Our target was bacterial ribosome-binding factor A.

Target sequence: MPDEKRKRRIEELIQRELGRILLKHPKRGIFTKITLTSVSIAADLSVAKVFFSVFDEIKAEEAKKMLQEEAVFLRKSLAHDLNLRLTPRLNFIYDESIKRGQKLSELIDAAVASDERKRDT

Starting nanobody, numbered sequentially along the chain: QVQLQESGGGLVQAGGSLTLSCAVSGLTDAIEDVGWFRQAPGKEREFVAAINWDDGSTYYTDSVKGRFTISRDNAKNTVFLQMNSLKPEDTAVYYCAAKIILNPGKPYDEDAYNYWGQGTQVTVSS

Predicted starting complex, target first:
């Protein structure tokens, strides 16, 4: 099997299983507002970069802090659910691509509002 | 969260044949390899055969090459071990095991396997 296909399967598995773990977390209400957008696994499987977004970007630093505080628990939960002997460390990274999309939407809305104000004022 | 259930074990005369089945369920899209291991009385468990879940590549220990064939049902999550020309030294408990994609290691490494079945007894009489 090509190494790249195997890598993508690992990344998809981690993303799906961590997403499930976050939704079931009993004491972290903010986790239900987090979306995992992608996972990038190191070639030696030692660390997984877990990219995430939040609906309210103002909460991004709070979400990152909470994920970092729970990283050991989330890693252990992943290991338990998948019955792993070795589990990558989790490094949570805010996904800037969602922020860029929101910024573009705001620019489009402003342009539309500007066009509507073309009326003789 | 992979479940494995073996069937097809039993008593057979030397020179005979048996087919073992392993029904695989649960988190099957995480599987990299499914393998068969066996443990004879008083011996350590040893690798027998494995099949890659994606491309169907097969692996065999030397003592079973040409006699045993591992295969997978394309339509079901079932792995078969066809055992022909059975010998008394093939007598053992046979275990089905699954190695998931995240776990490092080779298909012949027992420690690489995350999930194990209960085992099925194969007895070959002389």
């Amino acid at each position: 099997m090509p190494d790249e296909k195997r890598k993508r399967r690992i990344e998809e598995l981690i993303q799906r299983e961590l997403g499930r773990i976050l939704l079931k977390h009993p004491k972290r209400g903010i986790f239900t507002k987090i979306t995992l957008t992608s996972v990038s696994i190191a070639a030696d499987l030692s660390v997984a970069k877990v990219f995430f977004s939040v609906f309210d970007e103002i909460k991004a630093e709070e979400a990152k802090k909470m994920l970092q505080e729970e990283a050991v628990f989330l890693r252990k939960s992943l290991a338990h659910d998948l019955n792993l002997r070795l589990t990558p460390r989790l490094n949570f990274i805010y996904d800037e691509s969602i922020k860029r999309g929101q910024k573009l939407s705001e620019l489009i809305d402003a342009a539309v509002a500007s066009d509507e104000r073309k009326r003789d004022t | 969260q992979v479940q494995l259930q073996e069937s097809g074990g039993g008593l057979v005369q030397a020179g005979g044949s048996l087919t073992l089945s392993c029904a695989v369920s649960g988190l099957t899209d995480a599987i990299e390899d499914v393998g068969w291991f066996r443990q004879a009385p008083g011996k350590e468990r040893e690798f027998v055969a494995a099949i890659n879940w994606d491309d169907g590549s097969t692996y065999y220990t030397d003592s079973v090459k040409g006699r045993f064939t591992i295969s997978r049902d394309n339509a079901k999550n079932t792995v078969f071990l066809q055992m022909n020309s059975l010998k008394p030294e093939d007598t053992a408990v046979y275990y089905c095991a699954a190695k998931i994609i995240l776990n490092p290691g080779k298909p012949y490494d027992e420690d690489a396997y995350n999930y194990w079945g209960q085992g099925t007894q194969v007895t070959v009489s002389s």

All structures and binding effects here are model predictions, and experiments might show something different.

We began with the starting nanobody as the current lead, the design to beat. The first trial changed its Asp111 to Phe, in the CDR3 loop. The aspartate had no contacts we could trust, because the model could not place this nanobody reliably on the target. Adding the substitution was expected to make binding no different. Trading a charge for an aromatic ring left the placement uncertain, and we kept the aspartate.

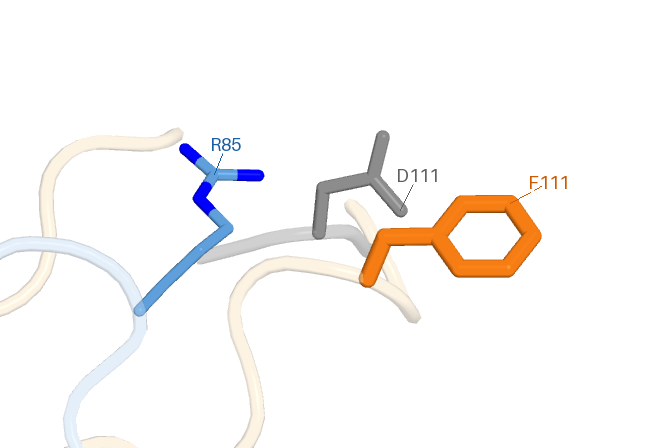
Asp111 to Phe is shown with target Arg85, with the old side chain gray, the new one orange and target residues blue, as in all the close-ups. Each close-up shows one of several predicted models, with close polar atoms joined by dashes; the text counts only contacts that most of the models share.

The second trial combined Leu27 to Tyr and Ala30 to Ile in CDR1 with Ile100 to Tyr in CDR3, none of which had known partners. The prediction: a worse binder. All three side chains had grown, but without a dependable pose we could not say which did harm. The set was dropped.

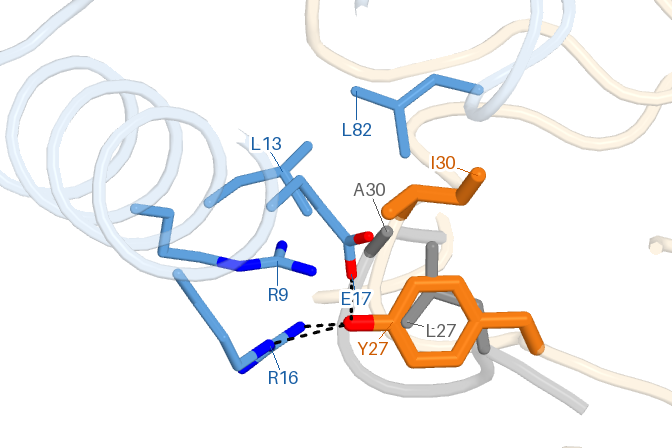
Leu27 to Tyr and Ala30 to Ile are shown with target Arg9, Leu13, Arg16, Glu17 and Leu82.

Next came Asp55 to Asn in CDR2, again at a position with no established contact. Relative to the current lead, this was likely neutral for binding. The amide kept the shape and removed the charge, but the complex remained unresolved, and Asp55 stayed.

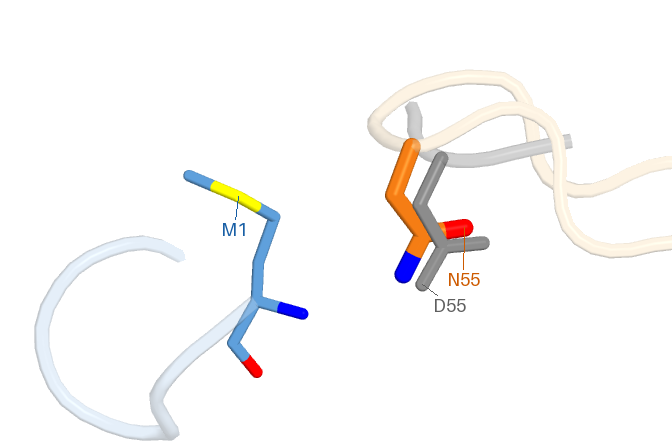
Asp55 to Asn is shown with target Met1.

Trial four took Tyr115 to Leu in CDR3, where the tyrosine's partners were also unknown. Per the model, this probably did not alter affinity. With neither version settling on the target, we learned little about the position and left it alone.

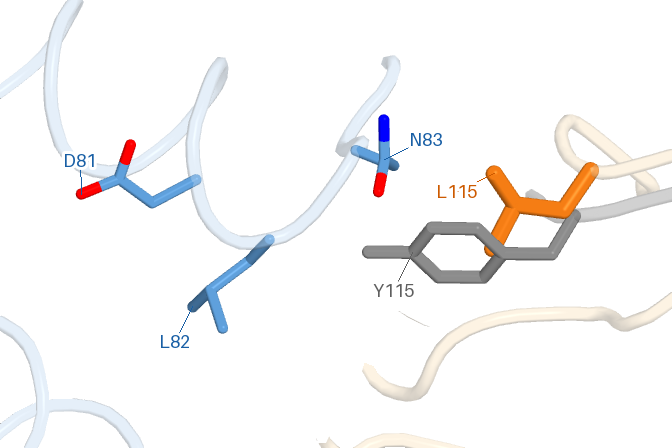
Tyr115 to Leu is shown with target Asp81, Leu82 and Asn83.

The fifth trial brought together Asp29 to Tyr in CDR1 with Ile101 to Val and Leu102 to Ile in CDR3, all at positions without defined contacts. The predicted binding outlook was positive, and this design became the current lead.

Now we had an interface to look at, centered on a helix near the target's N-terminus. The binder's Tyr29 lay against target Leu13 and Arg16, hydrogen-bonded to Glu17, and made a backbone hydrogen bond to Arg9. Val101 rested on target Arg9 and Ile10, with a backbone hydrogen bond to Arg6. Ile102 nestled among target Ile10, Leu13, Ile14 and Leu84. Covering that greasy patch plausibly anchored the nanobody, though the credit belonged to the three substitutions together.

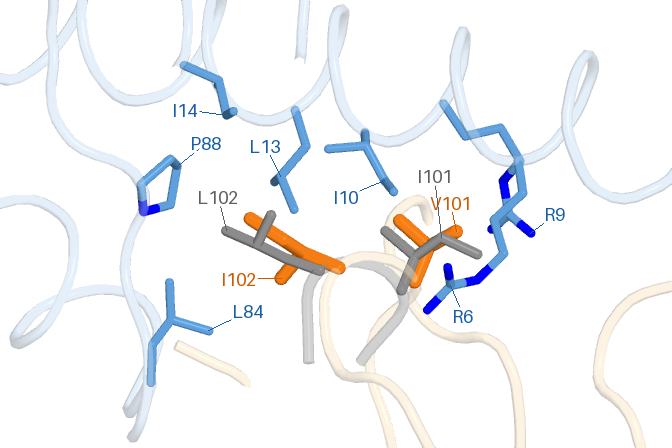
Leu102 to Ile and Ile101 to Val are shown with target Arg6, Arg9, Ile10, Leu13, Ile14, Leu84 and Pro88.

Trial six made Tyr29 to Asp and Val101 to Ile, restoring two starting residues. The tyrosine had touched target Leu13, Arg16 and Glu17, and the valine Arg9 and Ile10. The model marked this as probably a worse binder, and we set it aside. The pose became uncertain again, so Ile102 alone was evidently not enough. At least one of its two companions was needed.

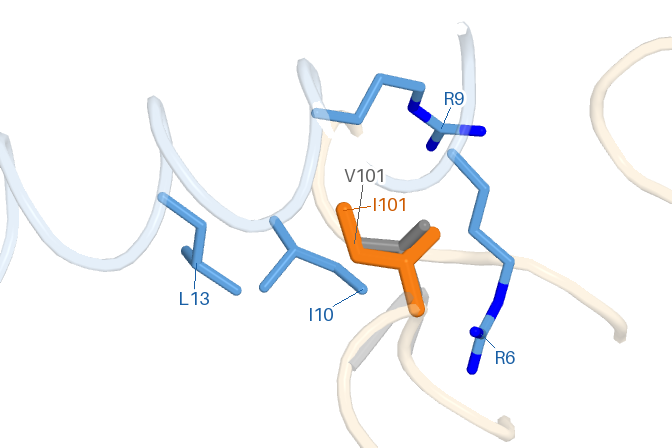
Val101 to Ile is shown with target Arg6, Arg9, Ile10 and Leu13.

The seventh trial touched all three loops, with Leu27 to His, Asp54 to Tyr and Asn114 to Phe. Leu27 had leaned on target Glu17, Asp54 had formed a salt bridge with Arg9, and Asn114 had hydrogen-bonded to the backbone of Asn83. Adding these substitutions was expected to make binding weaker. No reliable placement survived. Losing the charge pair or the amide's hydrogen bond could have been responsible, as could the histidine, and we kept none of them.

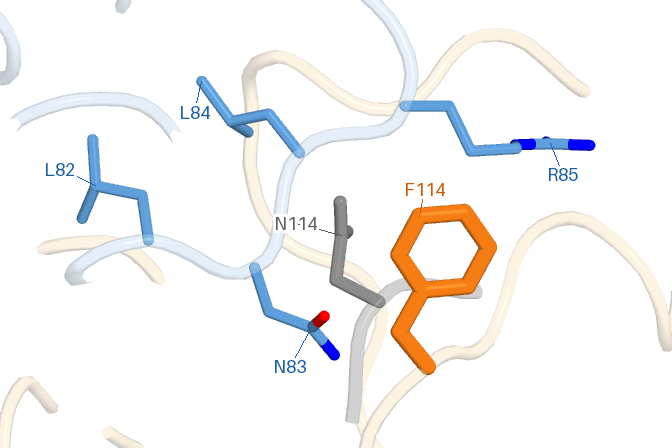
Asn114 to Phe is shown with target Leu82, Asn83, Leu84 and Arg85.

In trial eight, Tyr29 to Asp was paired with Asn103 to Trp in CDR3. The tyrosine had stretched along the target helix, while Asn103 had a backbone hydrogen bond to target Arg6. The computed verdict: a worse binder, with no trustworthy pose. Aspartate could hardly have covered Leu13 as the ring did, and it might have repelled Glu17, but the bulky tryptophan was also a suspect. Both were discarded.

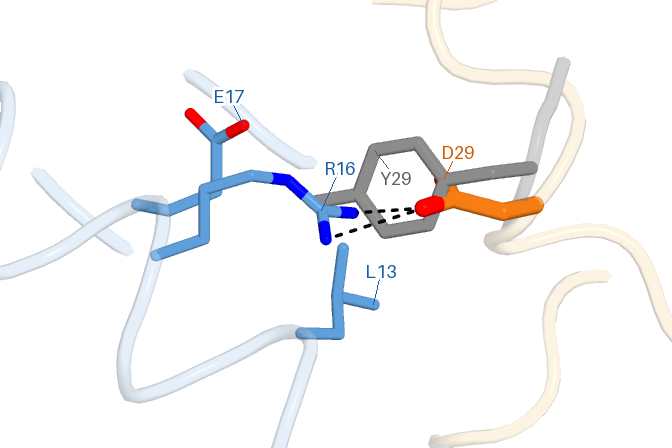
Tyr29 to Asp is shown with target Leu13, Arg16 and Glu17.

Trial nine was a single substitution, Ile102 to Asn, at the residue surrounded by target Ile10, Leu13, Ile14 and Leu84. Against the current lead, it was predicted to be severely detrimental to binding. The model could no longer place the nanobody. An amide would probably have had to shed its water among side chains that offered no hydrogen bonds in return. Isoleucine stayed.

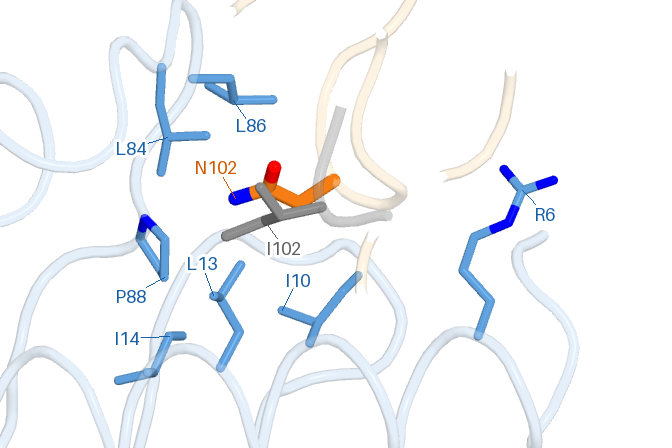
Ile102 to Asn is shown with target Arg6, Ile10, Leu13, Ile14, Leu84, Leu86 and Pro88.

We then tried Tyr29 to Val, replacing the side chain that met target Leu13, Arg16 and Glu17. Per the model, this probably lowered affinity a great deal, and the pose was lost. Here the tyrosine had been tested by itself, and it earned its place. Valine is nonpolar and aspartate is charged, but both are short, which suggested that the position needed tyrosine's reach and broad ring, perhaps with its hydroxyl.

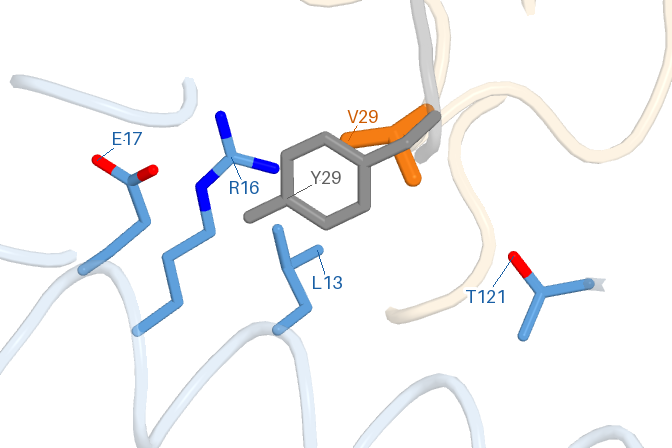
Tyr29 to Val is shown with target Leu13, Arg16, Glu17 and Thr121.

Trial eleven changed Tyr115 to Phe. In the current lead, this tyrosine sat against target Leu82 and Asn83 and hydrogen-bonded to the backbone of Asp81 and Leu82. The computed outlook for binding was positive, and the variant took over as the current lead.

Phe115 kept the packing and gave up the hydrogen bonds. Elsewhere, the binder's Asp54 lost its salt bridge to target Arg9. Those losses did not explain a gain, though the hydroxyl may have cost more to strip of water than its bonds repaid. The earlier leucine, tested before there was a stable pose, offered no fair comparison.

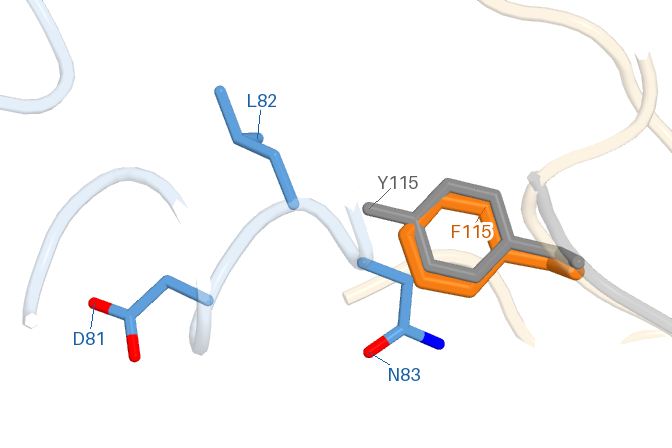
Tyr115 to Phe is shown with target Asp81, Leu82 and Asn83.

The twelfth trial altered a stretch of CDR3, with Lys99 to His, Ile100 to Thr and Val101 to Thr. Lys99 had been close to the like charge of target Arg6, Ile100 had touched Leu82, and Val101 had lain on Arg9 and Ile10. The model rated this as probably a much worse binder, and we rejected it. No dependable pose remained. The threonines likely put hydroxyls where nonpolar contact was wanted, outweighing any relief from removing the lysine, although we could not separate the three effects.

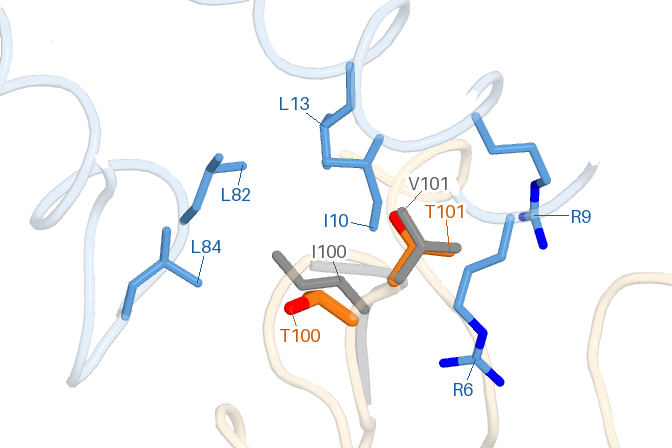
Val101 to Thr and Ile100 to Thr are shown with target Arg6, Arg9, Ile10, Leu13, Leu82 and Leu84.

Trial thirteen took Pro104 to Ile, at a CDR3 position that had no consistent contact with the target. Adding it was expected to leave binding about the same. The isoleucine did reach Leu45 in a target loop, but that contact may have been too peripheral to matter, or offset by losing proline's rigidity. The current lead was unchanged.

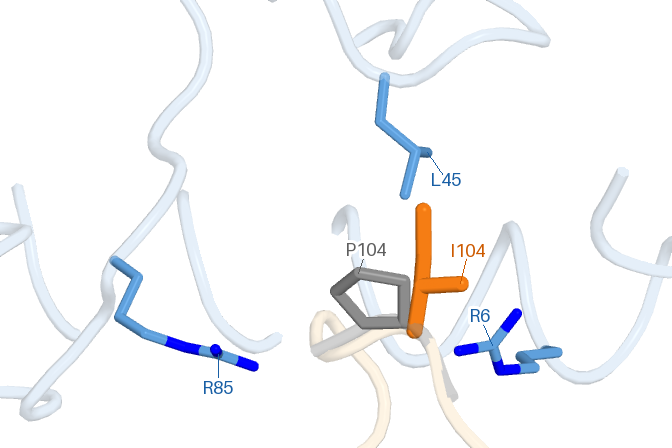
Pro104 to Ile is shown with target Arg6, Leu45 and Arg85.

In trial fourteen we combined Ile31 to Glu in CDR1 with Ile102 to Val. Ile31 had made a backbone hydrogen bond to target Arg9, and Ile102 by now touched Pro88 as well as Ile10, Leu13, Ile14 and Leu84. The prediction: a far worse binder, which the model could not position reliably. Valine, one carbon shorter, may have underfilled the hydrophobic patch, but the new charge at position 31 could also have unsettled CDR1. Neither was kept.

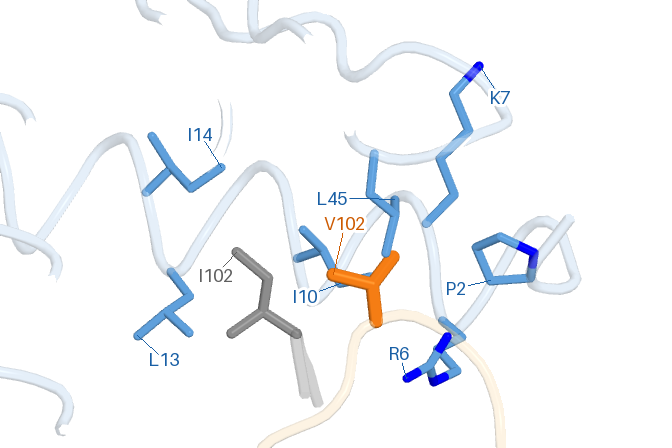
Ile102 to Val, with the variant laid onto the earlier design's pose, is shown with target Pro2, Arg6, Lys7, Ile10, Leu13, Ile14 and Leu45.

Trial fifteen changed Ile100 to Leu, at the residue resting on target Leu82. Relative to the current lead, this was predicted to be beneficial for binding, and we carried it forward. Leu100 touched the same partner, while the binder's Ile102 slipped away from target Pro88, so the contacts gave no clear explanation. Moving the branch farther from the backbone may have allowed a more comfortable fit with the same nonpolar bulk.

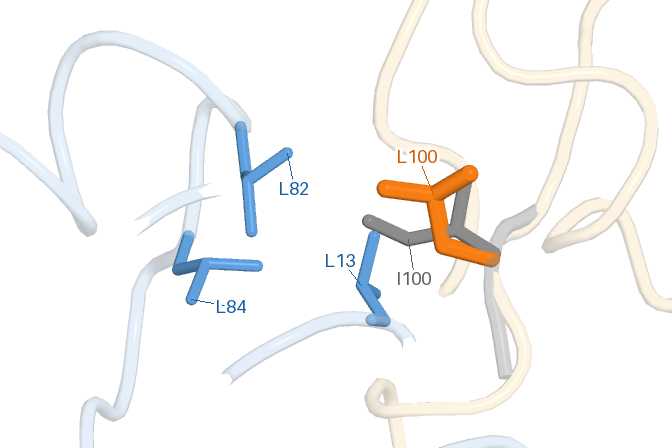
Ile100 to Leu is shown with target Leu13, Leu82 and Leu84.

Then came Asp54 to Gln in CDR2. At this stage the aspartate lay against target Lys5 and formed a salt bridge with it. Per the model, the substitution probably lowered affinity, so Asp54 stayed. Gln54 rested on target Arg9 instead. The binder's Ile102 regained target Pro88, while its Leu27 lost Glu17. A neutral amide was presumably a poor replacement for an acid beside this positive stretch of helix, which also fit the trial that put tyrosine here.

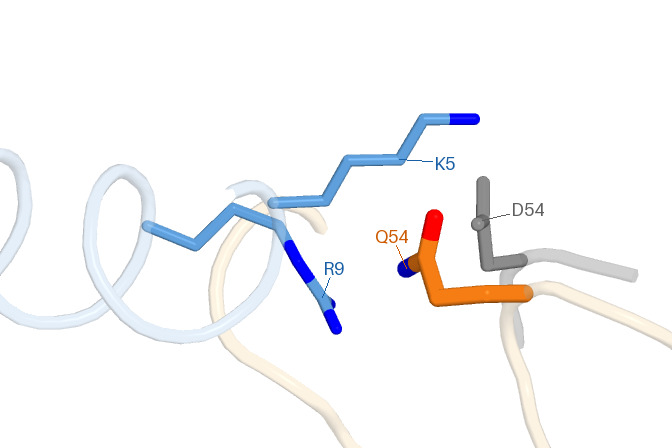
Asp54 to Gln is shown with target Lys5 and Arg9.

Trial seventeen paired Lys99 to Arg with Pro104 to Ile. The lysine was still near the positive charge of target Arg6, and the proline only grazed that same residue. The predicted binding outlook was positive, and the pair entered the current lead.

Arg99 remained close to target Arg6, so the like charges persisted, while Ile104 packed against Pro2 and Leu45. The binder's Glu32 gained a salt bridge to target Arg9, and Ile102 touched Pro88 again. Since Ile104 alone had been neutral in an earlier design, the gain might have come from the arginine, from the pairing, or from having Leu100 in place.

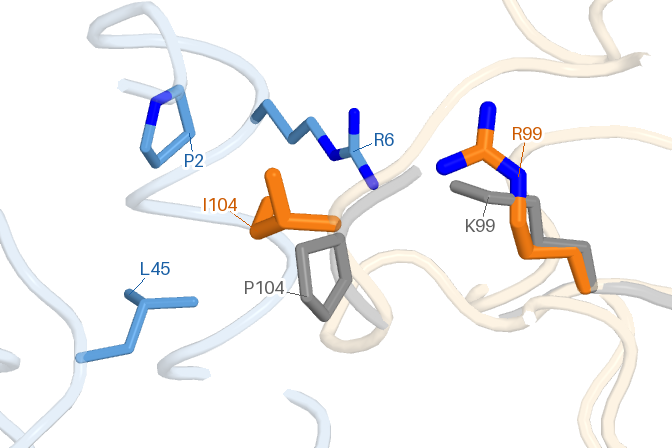
Pro104 to Ile and Lys99 to Arg are shown with target Pro2, Arg6 and Leu45.

That design was the best overall, with a confidently modelled interface and far better predicted binding than the start. It carried Asp29 to Tyr, Lys99 to Arg, Ile100 to Leu, Ile101 to Val, Leu102 to Ile, Pro104 to Ile and Tyr115 to Phe.

Final sequence: QVQLQESGGGLVQAGGSLTLSCAVSGLTYAIEDVGWFRQAPGKEREFVAAINWDDGSTYYTDSVKGRFTISRDNAKNTVFLQMNSLKPEDTAVYYCAARLVINIGKPYDEDAYNFWGQGTQVTVSS

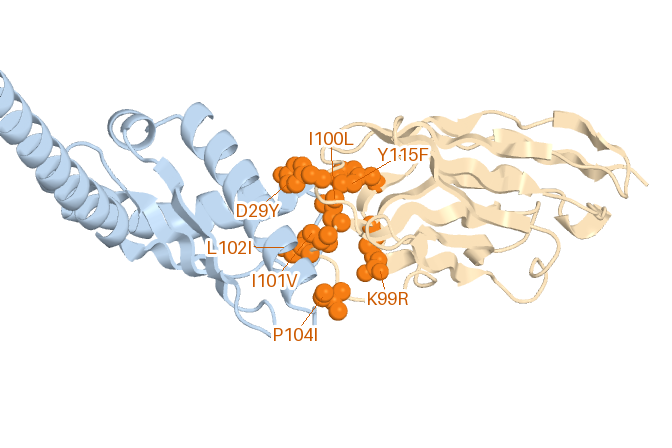
The whole final complex is shown with the target pale blue, the binder pale orange and the side chains that differ from the start as orange spheres.

So what did this target want? Above all, the predictions favored covering the nonpolar face of its N-terminal helix. That meant isoleucine at binder position 102, against target Ile10, Leu13, Ile14, Leu84 and Pro88, and tyrosine at 29, across Glu12, Leu13 and Arg16. Leu100 and Phe115 extended the cover to target Leu82. Val101 and Ile104 added nonpolar contacts, though neither showed a benefit on its own.

Around that core, the predictions favored acids facing the helix's positive charges: binder Asp54 at target Lys5 and, though never varied, Glu32 at Arg6 and Arg9. Hydrogen bonds involving backbone atoms tied both CDR1 and CDR3 to the helix, and linked binder Asp111 and Asn114 to the target stretch from Leu82 to Arg85.

The predictions argued against a short side chain at binder position 29, a polar one at 102, and removing the charge at 54. Less firmly, because those substitutions came in groups, they also argued against shrinking 102 or making 100 and 101 polar.